# Nanobody variants against a Hyphomicrobiales cupin

This site on a cupin from Hyphomicrobiales consists mostly of loops, where prolines and exposed backbone lie beside hydrophobic and charged side chains. A binder has to cover the nonpolar surface while finding partners for the polar groups it takes out of water. Here the binder is a 120-residue nanobody (VHH). All structures and binding changes below are computed predictions, not measurements.

Target sequence: MTIRSWLGVAAMLVAAGPALAADHDAPGMVVKPDGASVVYGPGPANLPKGTQISQVAGDPAKPGPFVLRLKFPANTVIAPHTHSKAETLTILSGSIYHEHGETLDKSKGAALKAGGFVFLPEDMPHSLWTTDEPVELQVNGSGPFGLNYINPADDPSRQTGGKG

Starting nanobody: QVQLVESGGGMVQPGGSLRLSCAASGFTFSSYGMSWVRRAPGKGPEWVSVIDDIFRYTSYADSVEGRFTISRDNAKNTLYLQMNSLKPEDTALYYCARHDGDGGGDPAYWGQGTQVTVSS

The two are predicted to dock like this:
Amino acid sequence: MTIRSWLGVAAMLVAAGPALAADHDAPGMVVKPDGASVVYGPGPANLPKGTQISQVAGDPAKPGPFVLRLKFPANTVIAPHTHSKAETLTILSGSIYHEHGETLDKSKGAALKAGGFVFLPEDMPHSLWTTDEPVELQVNGSGPFGLNYINPADDPSRQTGGKG
Amino acid sequence: QVQLVESGGGMVQPGGSLRLSCAASGFTFSSYGMSWVRRAPGKGPEWVSVIDDIFRYTSYADSVEGRFTISRDNAKNTLYLQMNSLKPEDTALYYCARHDGDGGGDPAYWGQGTQVTVSS
Repeated sequence: MTIRSWLGVAAMLVAAGPALAADHDAPGMVVKPDGASVVYGPGPANLPKGTQISQVAGDPAKPGPFVLRLKFPANTVIAPHTHSKAETLTILSGSIYHEHGETLDKSKGAALKAGGFVFLPEDMPHSLWTTDEPVELQVNGSGPFGLNYINPADDPSRQTGGKG
Repeated sequence: QVQLVESGGGMVQPGGSLRLSCAASGFTFSSYGMSWVRRAPGKGPEWVSVIDDIFRYTSYADSVEGRFTISRDNAKNTLYLQMNSLKPEDTALYYCARHDGDGGGDPAYWGQGTQVTVSS
């Protein structure tokens, strides 16, 4: 028996539908019944190695509300940086330290665990780091969001290259 | 299979301009950060620029800031580097590179490179 493409079963479908609203009956609405339904993809180049991200709703690069989820591995530092818009950050699982300021001082950070929460006004510098366990967290905000390192040398995307 | 094919290199006088292209295939282009890396004669690789759509983020090495512009066209699966005000120091083999879905750090996939030579 020949199996038709996924399009054959859904011949009535617009190909793939809109990225945000495809799985429910209201345009523009996004529903994720549980954490397992959130699909993570490649982390952005300007966040540390091992980062995974999901654009759950909206687009942080454009005007309007957005929701991101991120996973950071253990032993990861997100160096001091700012965003052009306010950030709401909620810890979903694991743990991470958070500190405001233009320098990283691990002696001054506050530990955040599942249910932990930070609201940051726009342009307020902060840093985060994991220790012995990874973290999953959610970021809510409005775009254009940006990510601006206080020290440009801390930007992970500014590597020296490794092509042999 | 990931493939990256650079083009647009050549010889140019100091002060001139070139536009490099990188045709990408074998992956969802828009989901990945992309970089240009160059290797000058007798030297190791030097990162030049990066672009990532998630934050509409771009960054440049200090040596090229203000002269080079990275861009991408996701509909054409193509990465670009506009190089203006070229200097002899810009002479290098230029590579298109894709970051792995592993955030920052060294890119995981590289093209074959396109030669840029700046000389009078």

Numbering runs sequentially along each chain and follows no antibody scheme. Each variant carries mutations in the template, the best nanobody so far.

At the start, binder CDR2 residues I54 and F55 cover a nonpolar patch formed by target P44, I53, P60, L68 and F145. The CDR3 backbone hydrogen-bonds to target L47 and G50, and framework D62 forms a salt bridge with target R158.

## D102→M

In a word, the prediction for D102→M is worse. In the template, CDR3 residue D102 rests against target G50, and their backbones share a hydrogen bond. The variant cannot be placed reliably on the target. Methionine has the same backbone groups, so the trouble may be a nonpolar side chain in a polar setting.

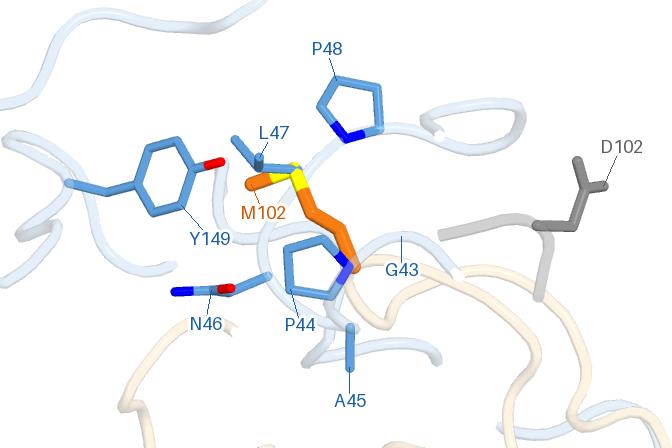
D102→M laid onto the template's pose near target G43 to P48, with the old side chain gray, the new one orange and target residues blue. Dashes in these pictures mark polar contacts in a single prediction; the text follows the consensus of the predictions, so the two can differ.

## S31→Y/G101→T

The computed verdict on S31→Y/G101→T is reduced binding. S31 in CDR1 lies against target P42, while G101 in CDR3 grazes target P42, G43 and T51. No dependable complex emerges, and either larger side chain could be crowding this loop.

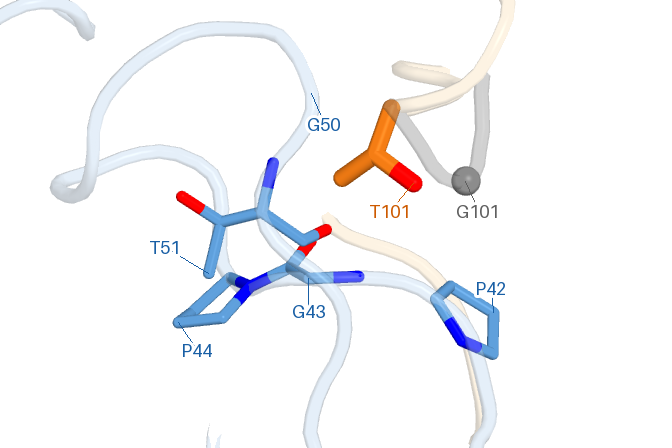
G101→T overlaid on the template's pose, with target P42, G43 and T51.

## G103→N

G103→N is expected to lower affinity for the target. G103 in CDR3 skims target G43 to A45 and L47 to T51. With asparagine the binding geometry is uncertain, perhaps because there is little room for a side chain.

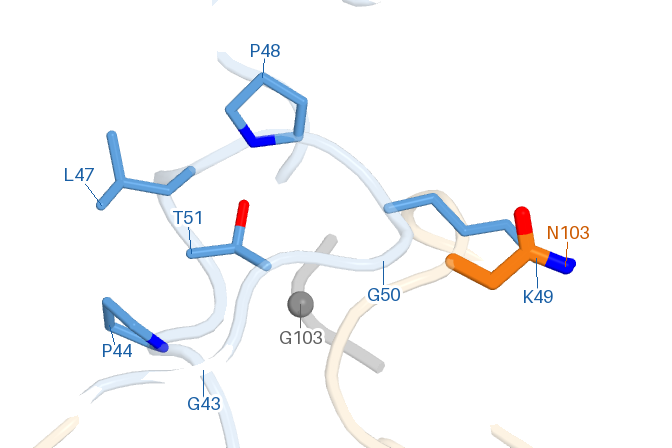
G103→N overlaid on the template's pose, beside target P44 and L47 to T51.

## G103→I

Next is G103→I, which is modelled as a looser binder than the template, with no trustworthy placement. Since polar and nonpolar replacements both do worse, glycine's small size or backbone freedom probably matters.

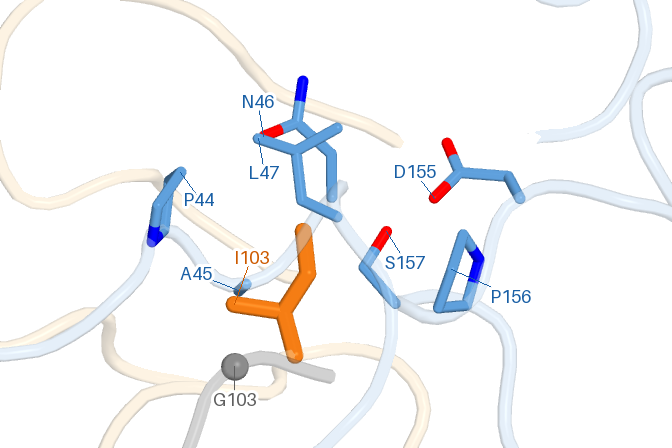
G103→I superposed on the template's pose, with target P44 to L47 and D155 to S157.

## R56→G/G101→A

As a variant of the template, R56→G/G101→A is predicted to be a weaker binder. R56 in CDR2 leans on target A61, close to the like charge of target K62. Glycine removes both that packing surface and the charge, while alanine adds a methyl near target P42. The variant's pose is uncertain, and either mutation could be responsible.

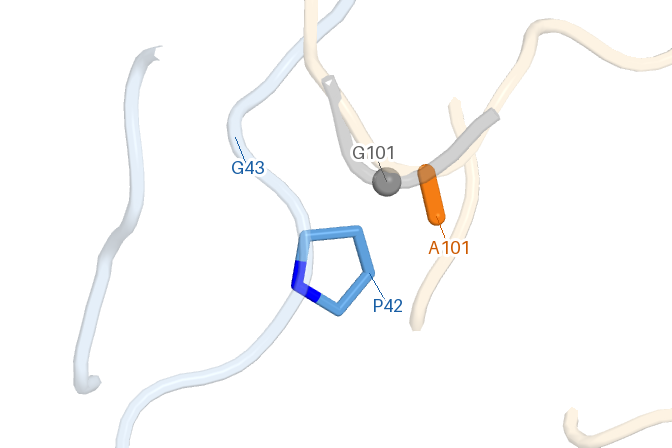
G101→A beside target P42 and G43.

## I54→F/G101→Y

One word sums up the forecast for I54→F/G101→Y: worse. Binder I54 fits against target P44 and I53. An aromatic ring there or at binder position 101 may be too bulky, but no reliable structure shows which.

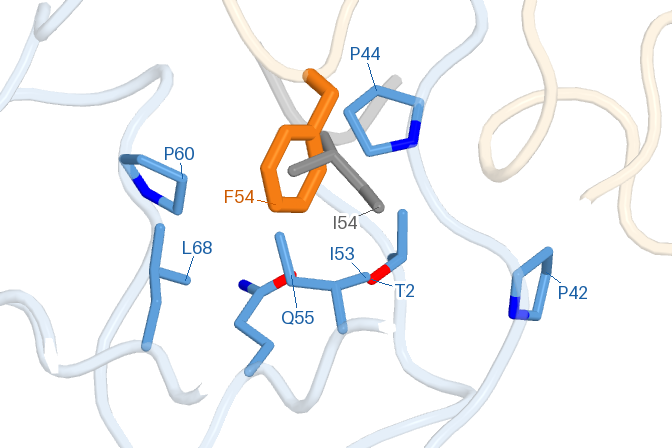
I54→F among target P44, I53, Q55, P60 and L68.

## I54→F/G103→D

For I54→F/G103→D, the predicted verdict is reduced binding. It is unclear whether the packing against target P44 and I53 survives. Loss of binder G103 could be explanation enough, given the single mutations there, so phenylalanine's own effect remains unknown.

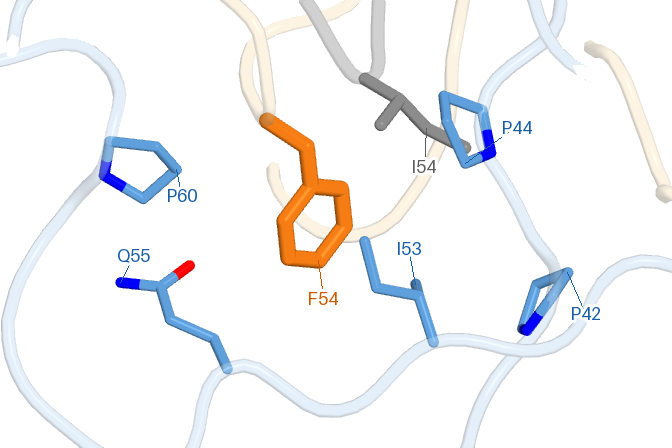
I54→F with target P42, P44, I53 and P60.

## S35→A

S35→A in CDR1 is expected to weaken affinity. S35 has no consistent contact with the target, and the variant has no well-defined pose, so contacts do not explain the result. The hydroxyl might support the nanobody's own structure.

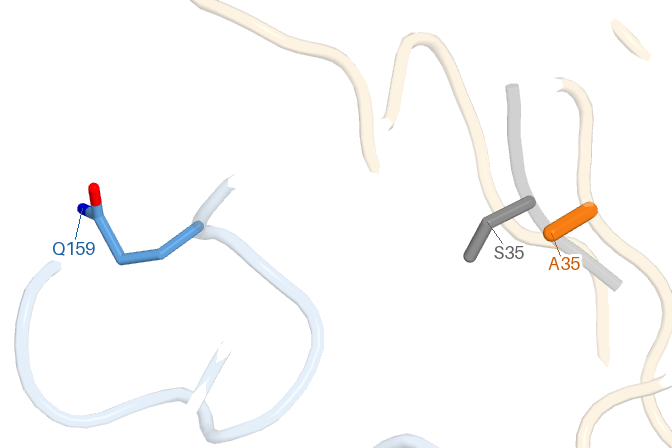
S35→A shown with target Q159.

## D53→V/G101→I

With D53→V/G101→I, the resulting nanobody is computed to bind more loosely than the template. D53 in CDR2 only brushes target A61, and neither new side chain can be located with confidence. A branched residue may fit poorly beside target P42 and G43, though valine could also contribute.

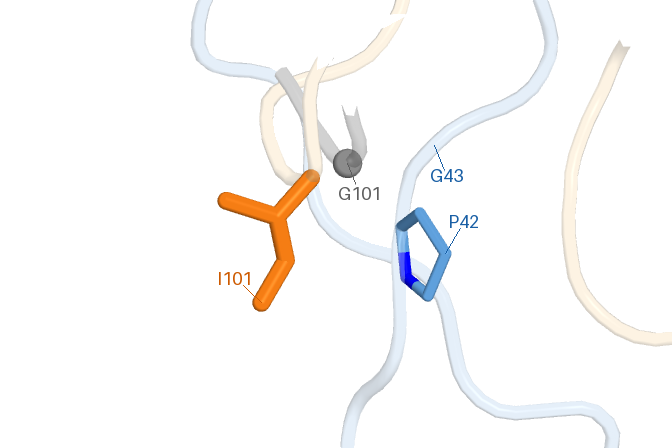
G101→I next to target P42 and G43.

## I54→V/G101→Y

Relative to the template, I54→V/G101→Y is a weaker binder in the prediction, and its placement is unresolved. Valine offers target P44 and I53 less surface, while tyrosine adds bulk to CDR3. Every replacement of binder G101 so far does worse, but always alongside another mutation.

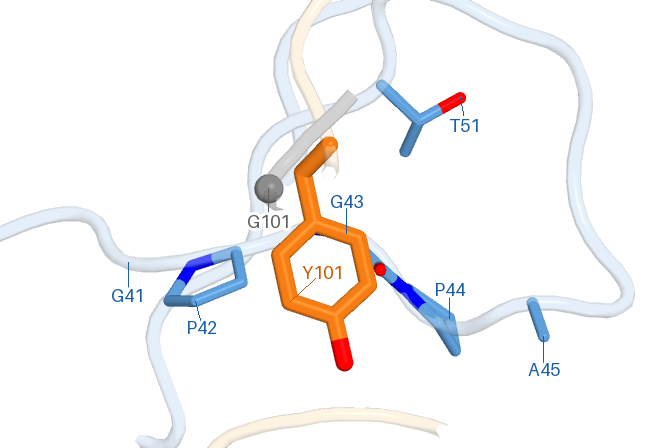
G101→Y laid onto the template's pose, with target G41 to A45 and T51.

## D102→E/G105→Y

The predicted effect of D102→E/G105→Y is, in a word, neutral. Binder E102 lies against target K49 in place of G50. Where binder G105 only grazes target P156 and Q159, tyrosine packs against Q159 and hydrogen-bonds to the target S157 backbone.

The pose shifts: binder R56 meets target K62, and binder Y57 hydrogen-bonds to target S157. Meanwhile binder P45 leaves target G161, and binder G104 loses its backbone bond to target L47. Gains and losses appear to cancel, and the starting design remains the template.

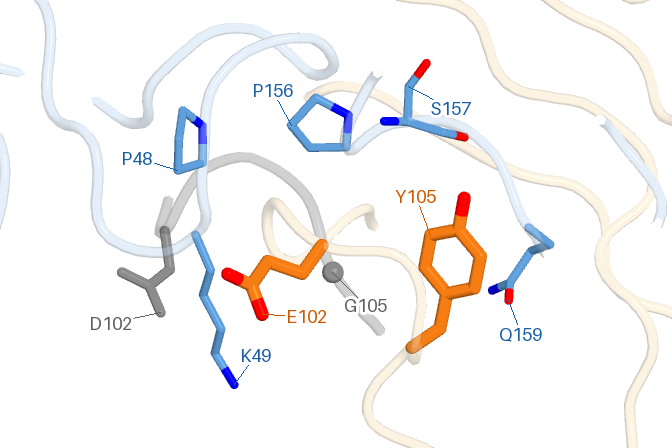
D102→E/G105→Y with the old binder laid onto the new pose, near target K49, S157 and Q159.

## D102→L

The modelled verdict on D102→L is reduced binding. No convincing arrangement replaces the template's contact with target G50. Leucine echoes methionine, whereas glutamate is tolerated in the company of Y105, suggesting that this position prefers a polar or acidic residue.

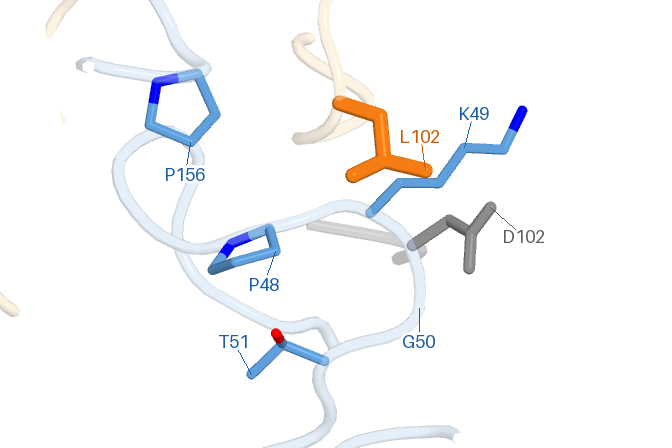
D102→L overlaid on the template's pose, beside target P48 to T51.

## D53→H/Y57→H

D53→H/Y57→H in CDR2 is expected to raise affinity greatly. Binder position 53 trades a glancing contact with target A61 for packing against target P42 and a hydrogen bond to its backbone. H57 keeps tyrosine's contact with target N46 and hydrogen bond to D155, packs less against D155, and adds a bond to target S157. Histidine's compact, polar ring plausibly suits loops that offer both flat surface and hydrogen-bond partners.

Elsewhere, binder R56 gains a salt bridge with target D59, and binder W47 and F55 reach target G161 and N46, respectively. Binder S31 and P45 lose their packing, and W47 its bond to target S157. Neither histidine can be credited alone, and both enter the template.

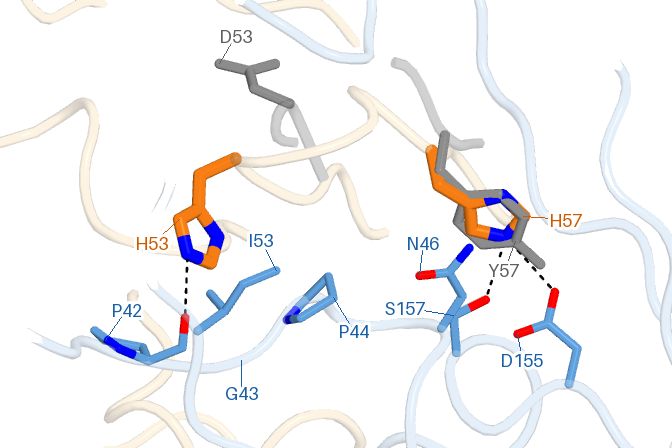
D53→H/Y57→H with target P42, N46, D155 and S157.

## D52→M

D52→M gives a nanobody predicted to bind far more loosely than the new template. D52 in CDR2 sits against target P44 and A45, whereas the variant has no credible docking. A longer, uncharged side chain may disturb this close fit.

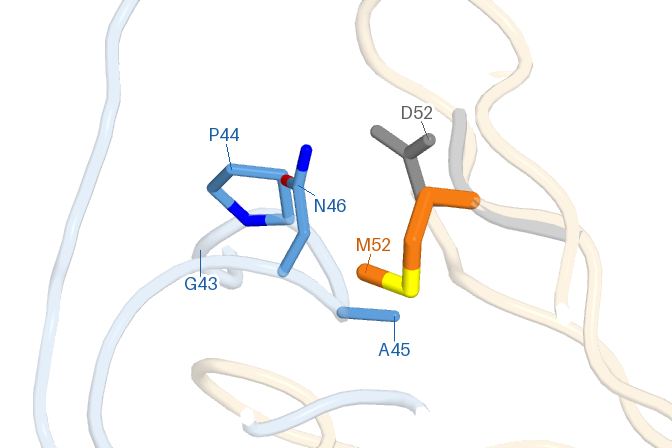
D52→M superposed on the template's pose, with target G43 to N46.

## S59→R

As a variant of the template, S59→R is computed to be a much weaker binder. S59 in CDR2 touches and hydrogen-bonds to target S157. Arginine leaves the pose undetermined; it may be too long here, and could be repelled by target R158.

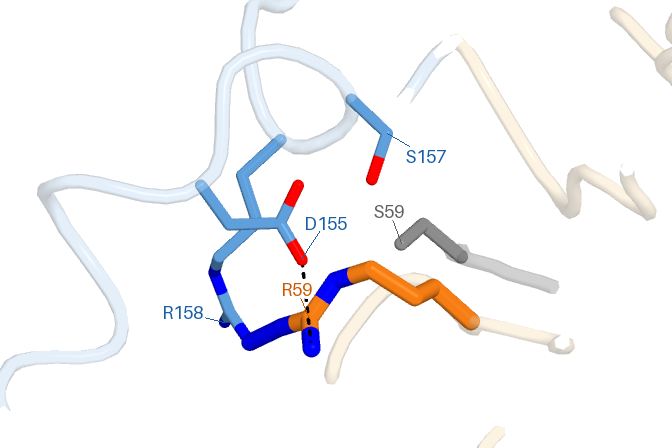
S59→R near target D155, S157 and R158.

## D106→N

Summed up in a word, the prediction for D106→N is better. D106 in CDR3 hardly reaches target G161, and asparagine makes no lasting contact, so the benefit seems indirect. Removing the charge may let CDR3 settle differently.

Binder G101 gains a backbone bond with target G43, binder D102 a further bond to the target G50 backbone, and binder S59 a bond to target D155. The recently gained packing by binder W47 and F55 is lost, as is a salt bridge from binder E65 to target R158. N106 joins the template.

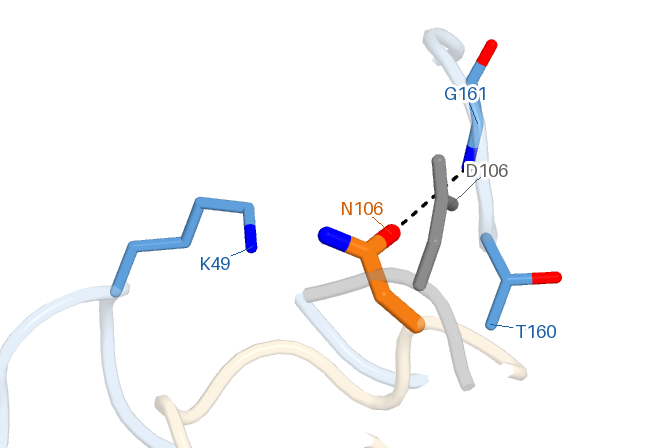
D106→N with target K49, T160 and G161.

## D100→N/N106→P

The predicted verdict on D100→N/N106→P is sharply reduced binding. Neither CDR3 position steadily touches the target in the template. Afterwards, binder N100 grazes target P42, and binder P106 grazes target G161 and G162. Backbone bonds from binder D102 to target G50 and binder G104 to target A45 disappear, along with binder H53's packing against target P42. Proline may distort the loop, though N100 cannot be ruled out. Neither is kept.

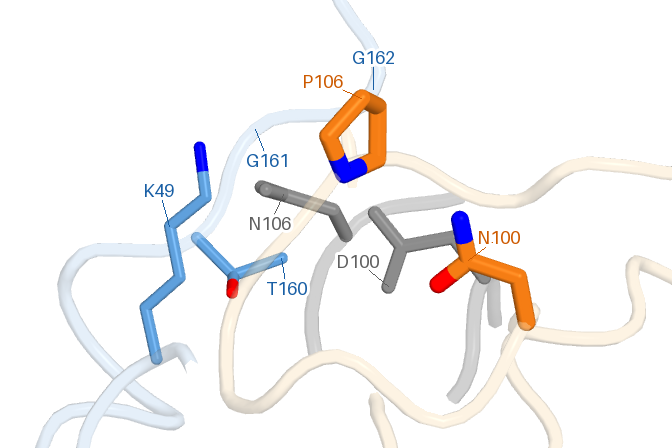
D100→N/N106→P with target K49 and T160 to G162.

## D53→H/Y57→H/D106→N

The best design overall carries these three mutations. It is predicted to bind far better than the start, with a confidently modelled interface.

Final nanobody: QVQLVESGGGMVQPGGSLRLSCAASGFTFSSYGMSWVRRAPGKGPEWVSVIDHIFRHTSYADSVEGRFTISRDNAKNTLYLQMNSLKPEDTALYYCARHDGDGGGNPAYWGQGTQVTVSS

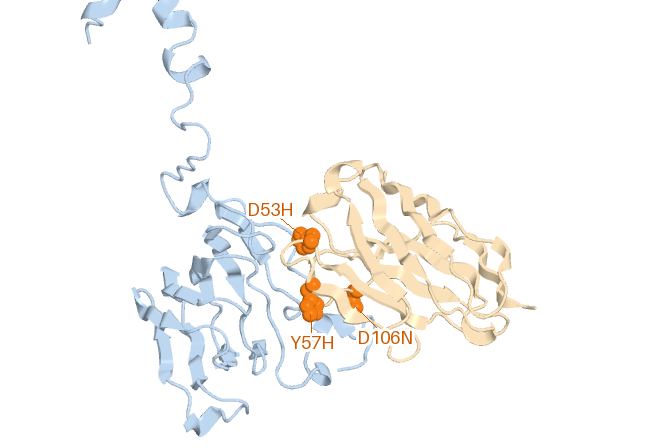
The final complex, with the target pale blue, the binder pale orange and the side chains of D53→H/Y57→H/D106→N as orange spheres.

## What the predictions favor

CDR2 carries much of the interface. The predictions favor hydrophobic I54 and F55 over the patch around target P44 and L68, together with histidines at 53 and 57 facing target P42, D155 and S157. Short polar residues suit binder positions 52 and 59. Binder R56 and D62 complement the charges of target D59 and R158, and framework W47 lies against target R158 and T160.

CDR3 binds mainly through its backbone. The favored loop keeps glycine at 103 and probably 101, an acidic residue at 102, and neutral asparagine at 106. In the binder, the predictions argue against nonpolar residues at 102, long side chains at 52 or 59, alanine at 35, and N100 combined with P106.